# Fitting a minibinder to a TIGR02757 family protein

The binder covers a largely hydrophobic surface on a TIGR02757 family protein from Bacteroidales, formed by helices and bordered by charged residues and loops. The binder itself has 66 residues and meets this surface with two helices. Every structure and binding effect here is computed, not measured.

Target sequence: MEFKKRHVPLKGVLDELTVTYNIPAFIETDPIQFPRRFTNLKDIEISALLTSVITWGKRNLILRDAERMHQMMGDSPYNYIMNREWEVLKDSGKNIHRTFFERDMWNICRGLYHYYLENETLESLFLTDGILSGLDKLSGLMNTRHISSPQTKSPCKRSNLMLRWLVRNDGIVDMGVWKNISPAQLIIPLDVHVARISRLVWDDLPKTERLSTALIITNHLSKLCPEDPCKYDFALFGFGEEQRRTMSGKIIL

Starting binder: MSEIEKKILRVIALMDFTQYLIDNLDKNGAKKDADFQKEYFAFLKIIHAEHLKALRKLAREQAARQ

A model of the two together, with the target as the first chain:
Amino acid sequence: MEFKKRHVPLKGVLDELTVTYNIPAFIETDPIQFPRRFTNLKDIEISALLTSVITWGKRNLILRDAERMHQMMGDSPYNYIMNREWEVLKDSGKNIHRTFFERDMWNICRGLYHYYLENETLESLFLTDGILSGLDKLSGLMNTRHISSPQTKSPCKRSNLMLRWLVRNDGIVDMGVWKNISPAQLIIPLDVHVARISRLVWDDLPKTERLSTALIITNHLSKLCPEDPCKYDFALFGFGEEQRRTMSGKIIL
Amino acid sequence: MSEIEKKILRVIALMDFTQYLIDNLDKNGAKKDADFQKEYFAFLKIIHAEHLKALRKLAREQAARQ
């Protein structure tokens, strides 16, 4: 059987790939499965933050280590925080995931504890002065190298992944529990797959993965879909990961 | 839509973007590191061939179910 050569413009191919990967089955192998376990807003926010902060490296290890963190927190991450059950992690050098140690989790939990004494939602960090300011406030609150500030020119990939999960609401994968931030304001979570594929598409990207790289890519995506540019994270990430699997001699059907 | 039809459409979407990247690198190759672009161009052609192979397999499976 012969298949005709097709010349689909960029928006068309990214839209088709988004539909391909943004499906319920995506949840089964993605770290988003962890915050999706909860219905209470504060439980969702704590799970999303802690899961996103370890979302780097091999997927099977991310899922294993996220499961272990959730076993530590039990049925309610919020109760775990507010009952101070995390105090036992202080100064511990045991790793949770790669170079994220129990003392790093202690710092995040301490920041969350103090924050929730005076605030109802993490969303509030992002409402006054926009996303970049909110990322900086989040970094300062948690006092860990694993939650970067845009002031360091970091693309803040892991925090932007959390924002995608909590803000985007198309009823499929992303949870959309934060109602007061527009998806139009989001910044692409710039990982190695997204960066690699984006360099094949656009020729105006910096050579390194930095904040400006994420902003330039996001601007390109906004020209294609101004209301929801980060929906294309599914397309770019999905294609990049599939391309790597094809190199391994496996095409996932 | 059947499961095999979903798989065919998935491979077509992957193939369409691969073709977009091939066309885009062909147009813009002179603007980037030439050795890097040659390696990626060759790589994308291999990926495209694997997509065609997968489509032929799925098309045969679809026909056999009829």

## Trial 1

Does changing arginine 10 to lysine and alanine 59 to arginine make the binder stickier? Yes, it is predicted to be stickier, and both substitutions carry forward. Lys10 keeps the salt bridge to target Glu242 without the old arginine's closeness to target Arg245, which may ease repulsion. Arg59 only grazes target Met1, where alanine packed. Neither substitution can be credited alone.

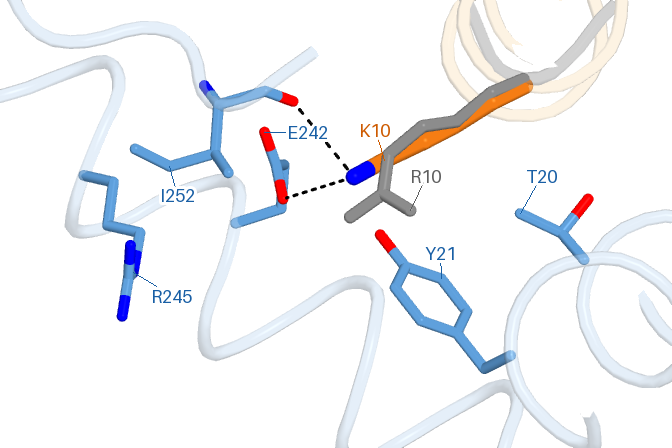
Arginine 10 (gray) to lysine (orange), with target Thr20, Tyr21, Glu242 and Arg245 in blue. The close-ups each come from a single predicted structure, whose polar contacts are dashed; the description keeps to bonds found in a majority of the models.

## Trial 2

What would you expect from alanine 13 to threonine and tyrosine 20 to tryptophan? Expect roughly unchanged binding, so the running best stays. Thr13 lies against target Glu16 and Leu17, as alanine does. Trp20 keeps target Leu10 and trades Pro9 and Val13 for Val201, perhaps an even hydrophobic exchange.

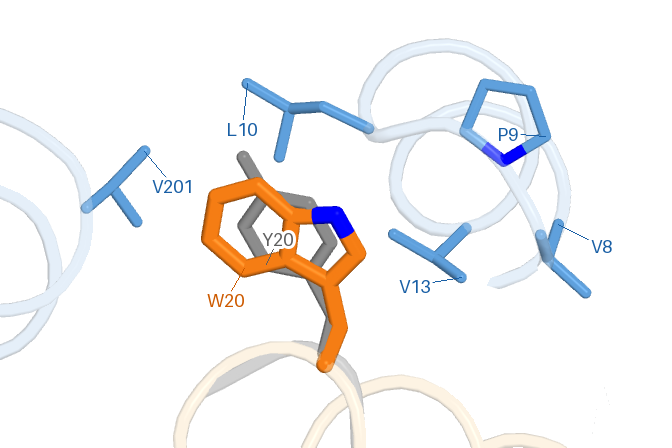
Tyrosine 20 to tryptophan, with target Pro9, Leu10, Val13 and Val201.

## Trial 3

After leucine 21 to tryptophan and phenylalanine 43 to lysine, how well does the design bind? Better than before, by prediction, and both are kept. Trp21 loses target Phe239 but adds a backbone hydrogen bond to its packing with target Leu200. Lys43 keeps target Met247 and exchanges Gln243 for Thr246. The binder also shifts, bringing its first helix against target Met1, so the gain could have several sources.

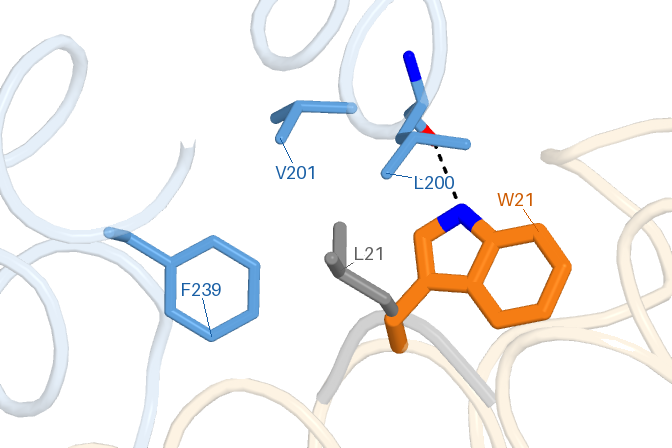
Leucine 21 to tryptophan, with target Leu200, Val201 and Phe239.

## Trial 4

Do tryptophan 21 to isoleucine and phenylalanine 36 to methionine make the binder stickier? Yes, modelled binding improves, giving a new running best. Ile21 gives up the hydrogen bond but touches both Leu200 and Phe239 on the target, a patch that may suit a compact hydrophobic side chain. Met36 loses phenylalanine's contacts with target Gln243 and Met247, and its contribution is unclear.

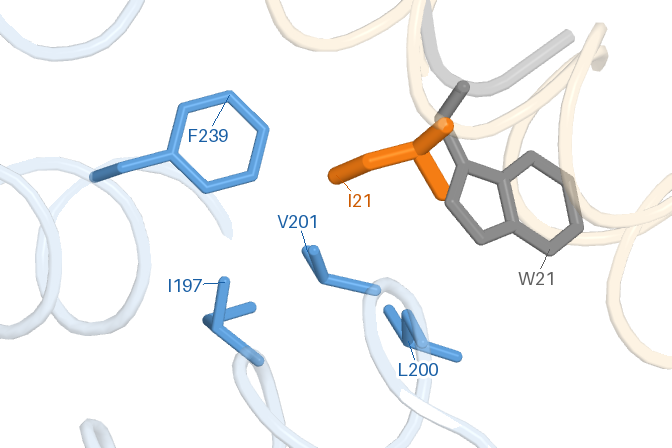
Tryptophan 21 to isoleucine, with target Leu200 and Phe239.

## Trial 5

What would you expect from aspartate 33 to arginine and phenylalanine 41 to leucine? Expect similar binding, and neither is kept. Arg33 leaves target Leu200 for Leu253 and a hydrogen bond to the Arg199 backbone. Leu41 loses target Phe3, but binder Lys45 picks it up, possibly compensating.

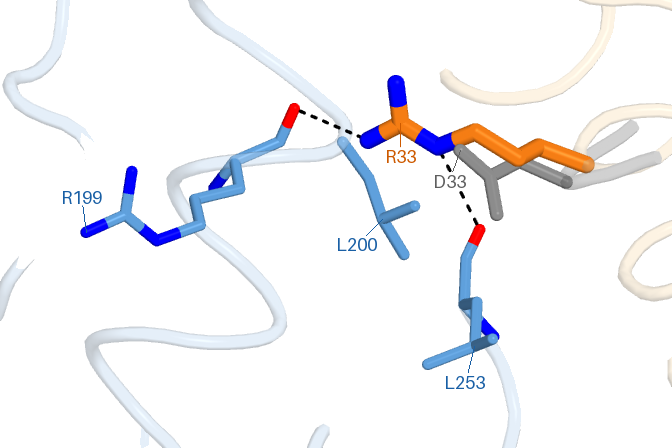
Aspartate 33 to arginine, with target Arg199, Leu200 and Leu253.

## Trial 6

After isoleucine 12 to tyrosine and phenylalanine 17 to methionine, how well does the design bind? It is predicted to do about as well as the running best, which stands. Tyr12 still rests on target Phe3. Met17 retains target Val13, Leu14, Leu17 and Phe239 but loses Ile197, Val201 and Leu236. A flexible hydrophobic chain may fill enough of this pocket.

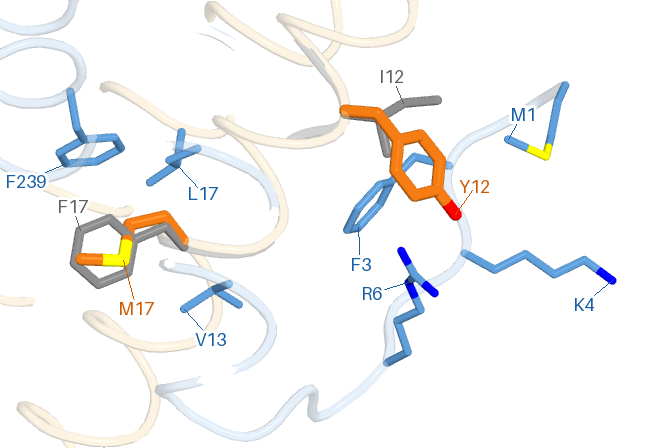
Phenylalanine 17 to methionine and isoleucine 12 to tyrosine, with target Phe3, Val13, Leu17 and Phe239.

## Trial 7

Do leucine 25 to valine and tyrosine 40 to leucine make the binder stickier? No, it is predicted to be less sticky, and both are dropped. The shorter Val25 loses target Leu200. Binder Tyr40 spans target Phe239, Gln243, Thr246 and Met247, whereas Leu40 meets only Leu200 as the binder repositions. Losing the ring's broad packing is a plausible cause, though the two effects cannot be separated.

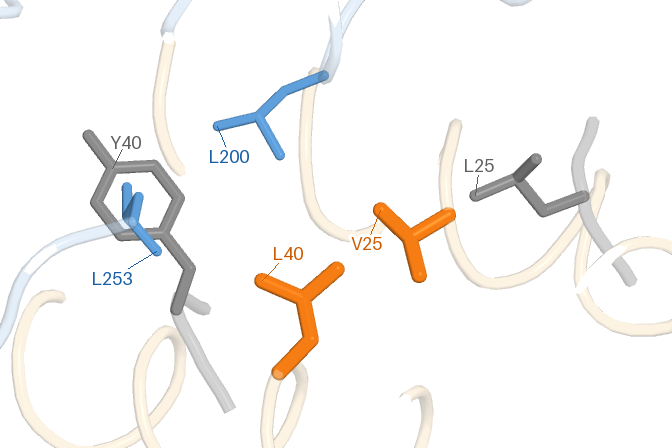
Tyrosine 40 to leucine and leucine 25 to valine, with the old binder overlaid on the new pose beside target Leu200 and Leu253.

## Trial 8

What would you expect from alanine 13 to serine and asparagine 24 to leucine? Expect little change in binding, so the running best remains. Ser13 adds a hydrogen bond to target Thr20. Leu24 replaces hydrogen bonds to the backbone of target Leu200 and Val201 with packing against Val201. The gains and losses may cancel.

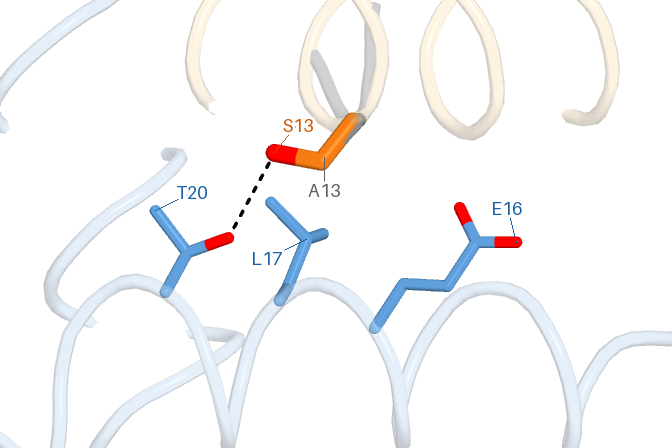
Alanine 13 to serine, with target Glu16, Leu17 and Thr20.

## Trial 9

After isoleucine 8 to arginine and glutamate 39 to methionine, how well does the design bind? About as well as before in the model, and neither carries forward. Met39 touches target Met247, as glutamate does. Binder positions 5, 8 and 9 all let go of target Met1, suggesting that this chain end contributes little.

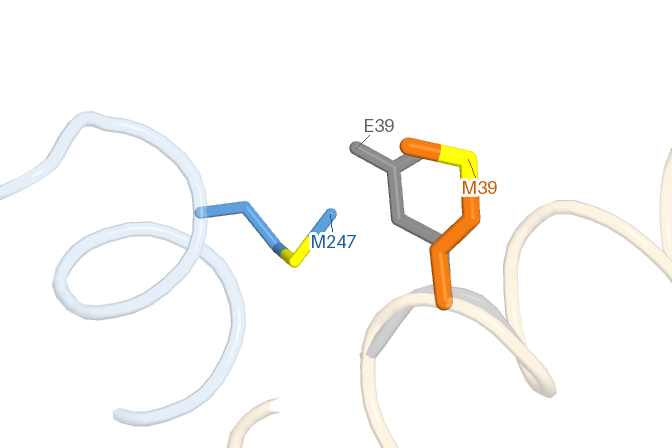
Glutamate 39 to methionine, with target Met247.

## Trial 10

Do aspartate 16 to isoleucine and tyrosine 20 to valine make the binder stickier? No, it is computed to be about equally sticky, and the running best holds. Ile16 exchanges a salt bridge with target Arg6 for hydrophobic contact with Phe3, Val8 and Val13, and removes a negative charge near target Glu16. That may offset the smaller Val20, which only brushes target Leu10 and its neighbours.

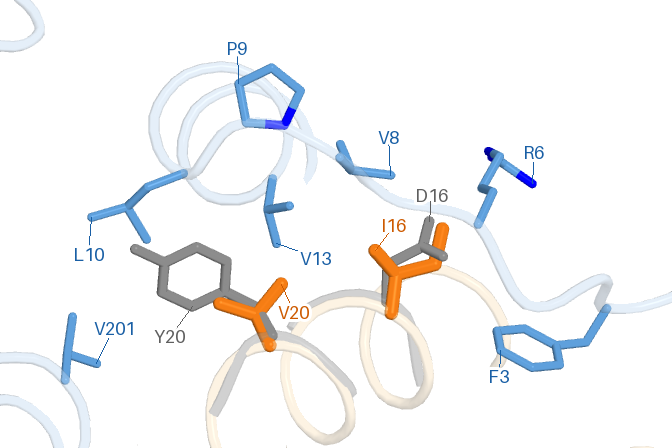
Aspartate 16 to isoleucine and tyrosine 20 to valine, with target Phe3, Arg6, Val8, Leu10 and Val13.

## Trial 11

What would you expect from glutamine 37 to methionine and leucine 52 to tyrosine? Expect much the same binding, and neither is retained. Met37 keeps target Leu200 and swaps a hydrogen bond to Gln243 for packing on Phe239. Tyr52 reaches target Met1 as well as Glu2. The extra packing brings no evident net benefit.

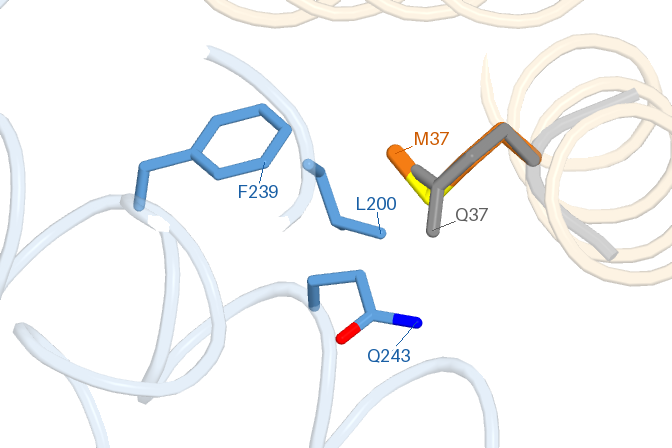
Glutamine 37 to methionine, with target Leu200, Phe239 and Gln243.

## Trial 12

After aspartate 16 to asparagine and asparagine 24 to leucine, how well does the design bind? Predicted binding is about the same, leaving the running best in place. Neutral Asn16 loses the salt bridge to target Arg6 but hydrogen-bonds to target Glu16, which aspartate would repel. Leu24 again forfeits the hydrogen bonds to the target backbone, suggesting they are dispensable.

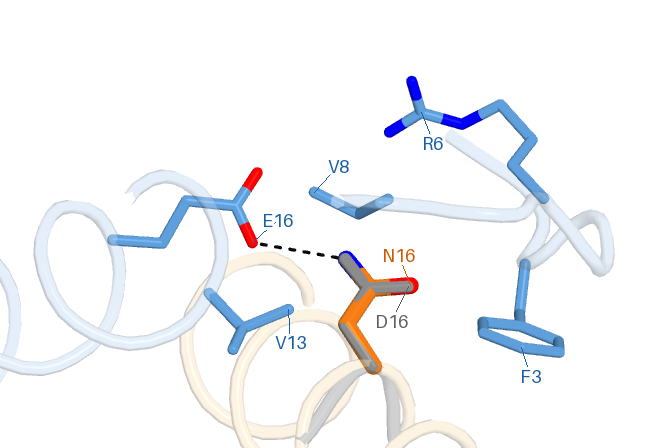
Aspartate 16 to asparagine, with target Arg6 and Glu16.

## Trial 13

Do methionine 15 to tyrosine and histidine 48 to threonine make the binder stickier? No, the prediction is less sticky, and both are set aside. Tyr15 keeps contact with target Phe3. Thr48 loses histidine's packing with target Glu2 and Phe3 and its hydrogen bond to the Phe3 backbone, while the first helix releases target Met1. Either substitution might disturb the fit against this loop.

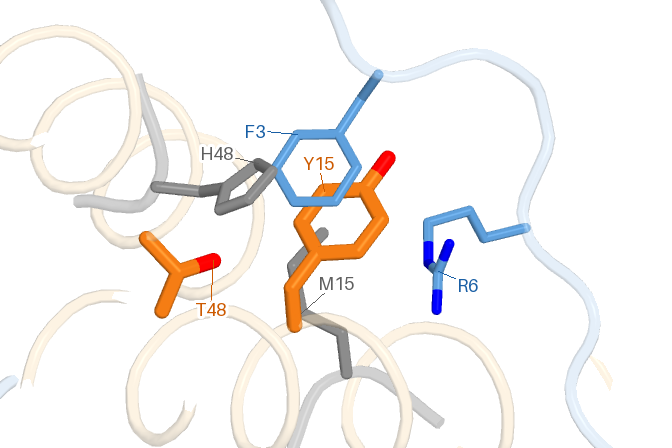
Histidine 48 to threonine and methionine 15 to tyrosine, with the old binder overlaid on the new pose beside target Phe3 and Arg6.

## Trial 14

What would you expect from lysine 7 to glutamate and leucine 9 to glycine? Expect roughly unchanged binding, so the running best stays. Glu7 loses target Leu253 and Gly9 loses target Met1. These are the two ends of the target chain, which may be too mobile to offer much grip.

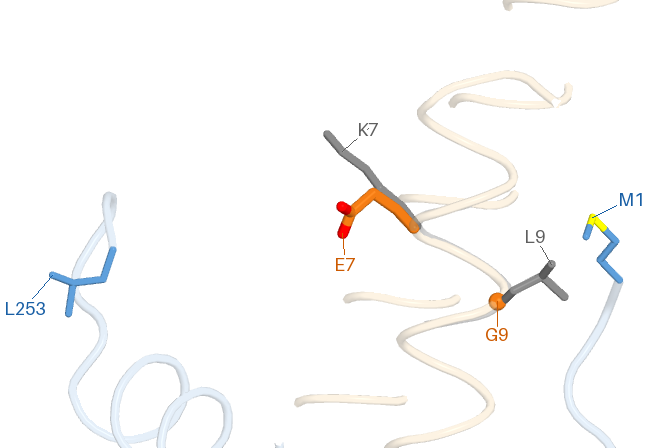
Lysine 7 to glutamate and leucine 9 to glycine, with target Met1 and Leu253.

## Trial 15

After leucine 14 to valine and aspartate 33 to glutamate, how well does the design bind? About as well as before, by prediction, and neither is kept. Val14 loses target Glu242 but preserves the hydrophobic contact with Phe239, which may matter more. Glu33 leaves target Leu200 at no apparent cost.

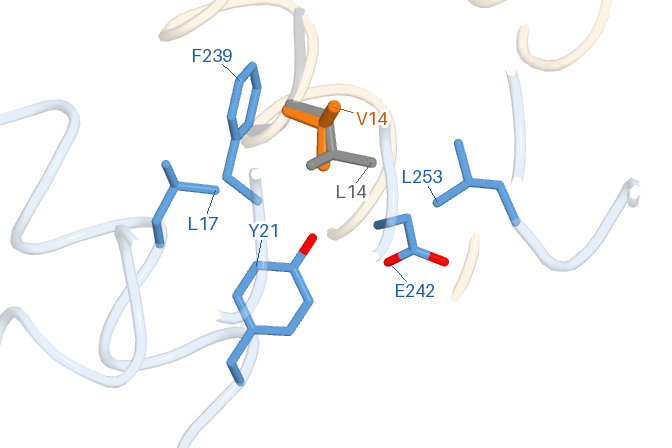
Leucine 14 to valine, with target Leu17, Phe239 and Glu242.

## Trial 16

What would you expect from alanine 13 to threonine and histidine 48 to phenylalanine? Expect similar binding, with no change to the running best. Thr13 touches target Glu16 as well as Leu17. Phe48 makes no lasting target contact, and the first helix releases target Met1. Trial 13 has the same losses, so they alone do not explain its decline.

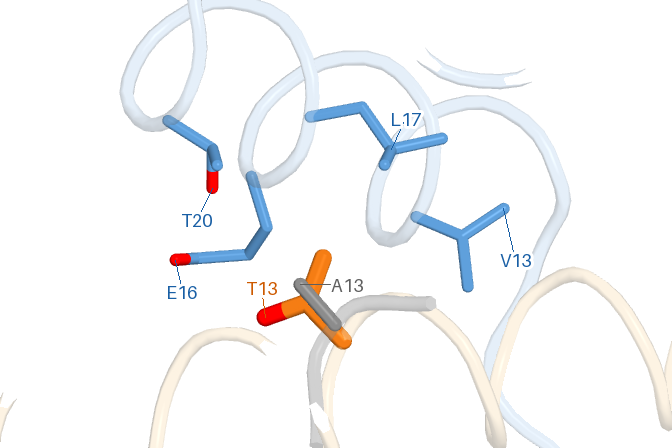
Alanine 13 to threonine, with target Val13, Glu16, Leu17 and Thr20.

## What this target wants

The overall best design comes from trial 4 and is predicted to bind far better than the start, with a confidently modelled interface. It carries Lys10, Ile21, Met36, Lys43 and Arg59.

Its sequence: MSEIEKKILKVIALMDFTQYIIDNLDKNGAKKDADMQKEYFAKLKIIHAEHLKALRKLRREQAARQ

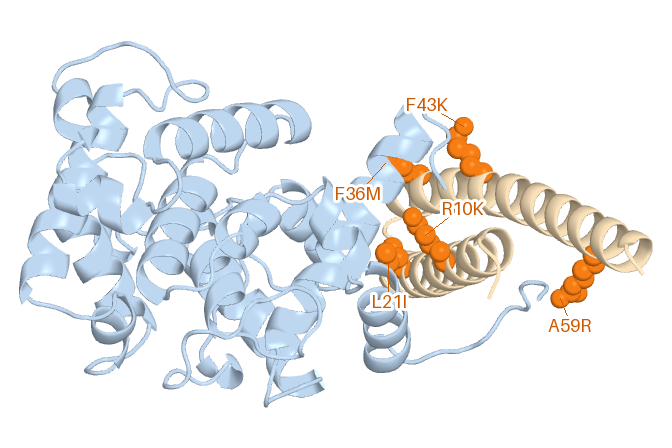
The final complex, with the target pale blue, the binder pale orange and side chains that differ from the start as orange spheres.

The predictions favor hydrophobic side chains at binder positions 14, 17 and 21, gathered around target Phe239. Phenylalanine at 17 reaches furthest across the pocket, though methionine is tolerated, as is valine at 14. The best design pairs isoleucine at 21 with lysine at 10, which bridges to target Glu242, and lysine at 43, beside target Thr246 and Met247. It also keeps the broad ring of Tyr40 against the target's helical surface and Leu25 against target Leu200.

The predictions argue against shrinking binder positions 25 and 40 together, or combining tyrosine at 15 with threonine at 48. They allow more freedom at positions 13, 16, 20 and 24, and in contacts with the target's terminal residues. Because the substitutions come in pairs, each preference for a single position remains an inference.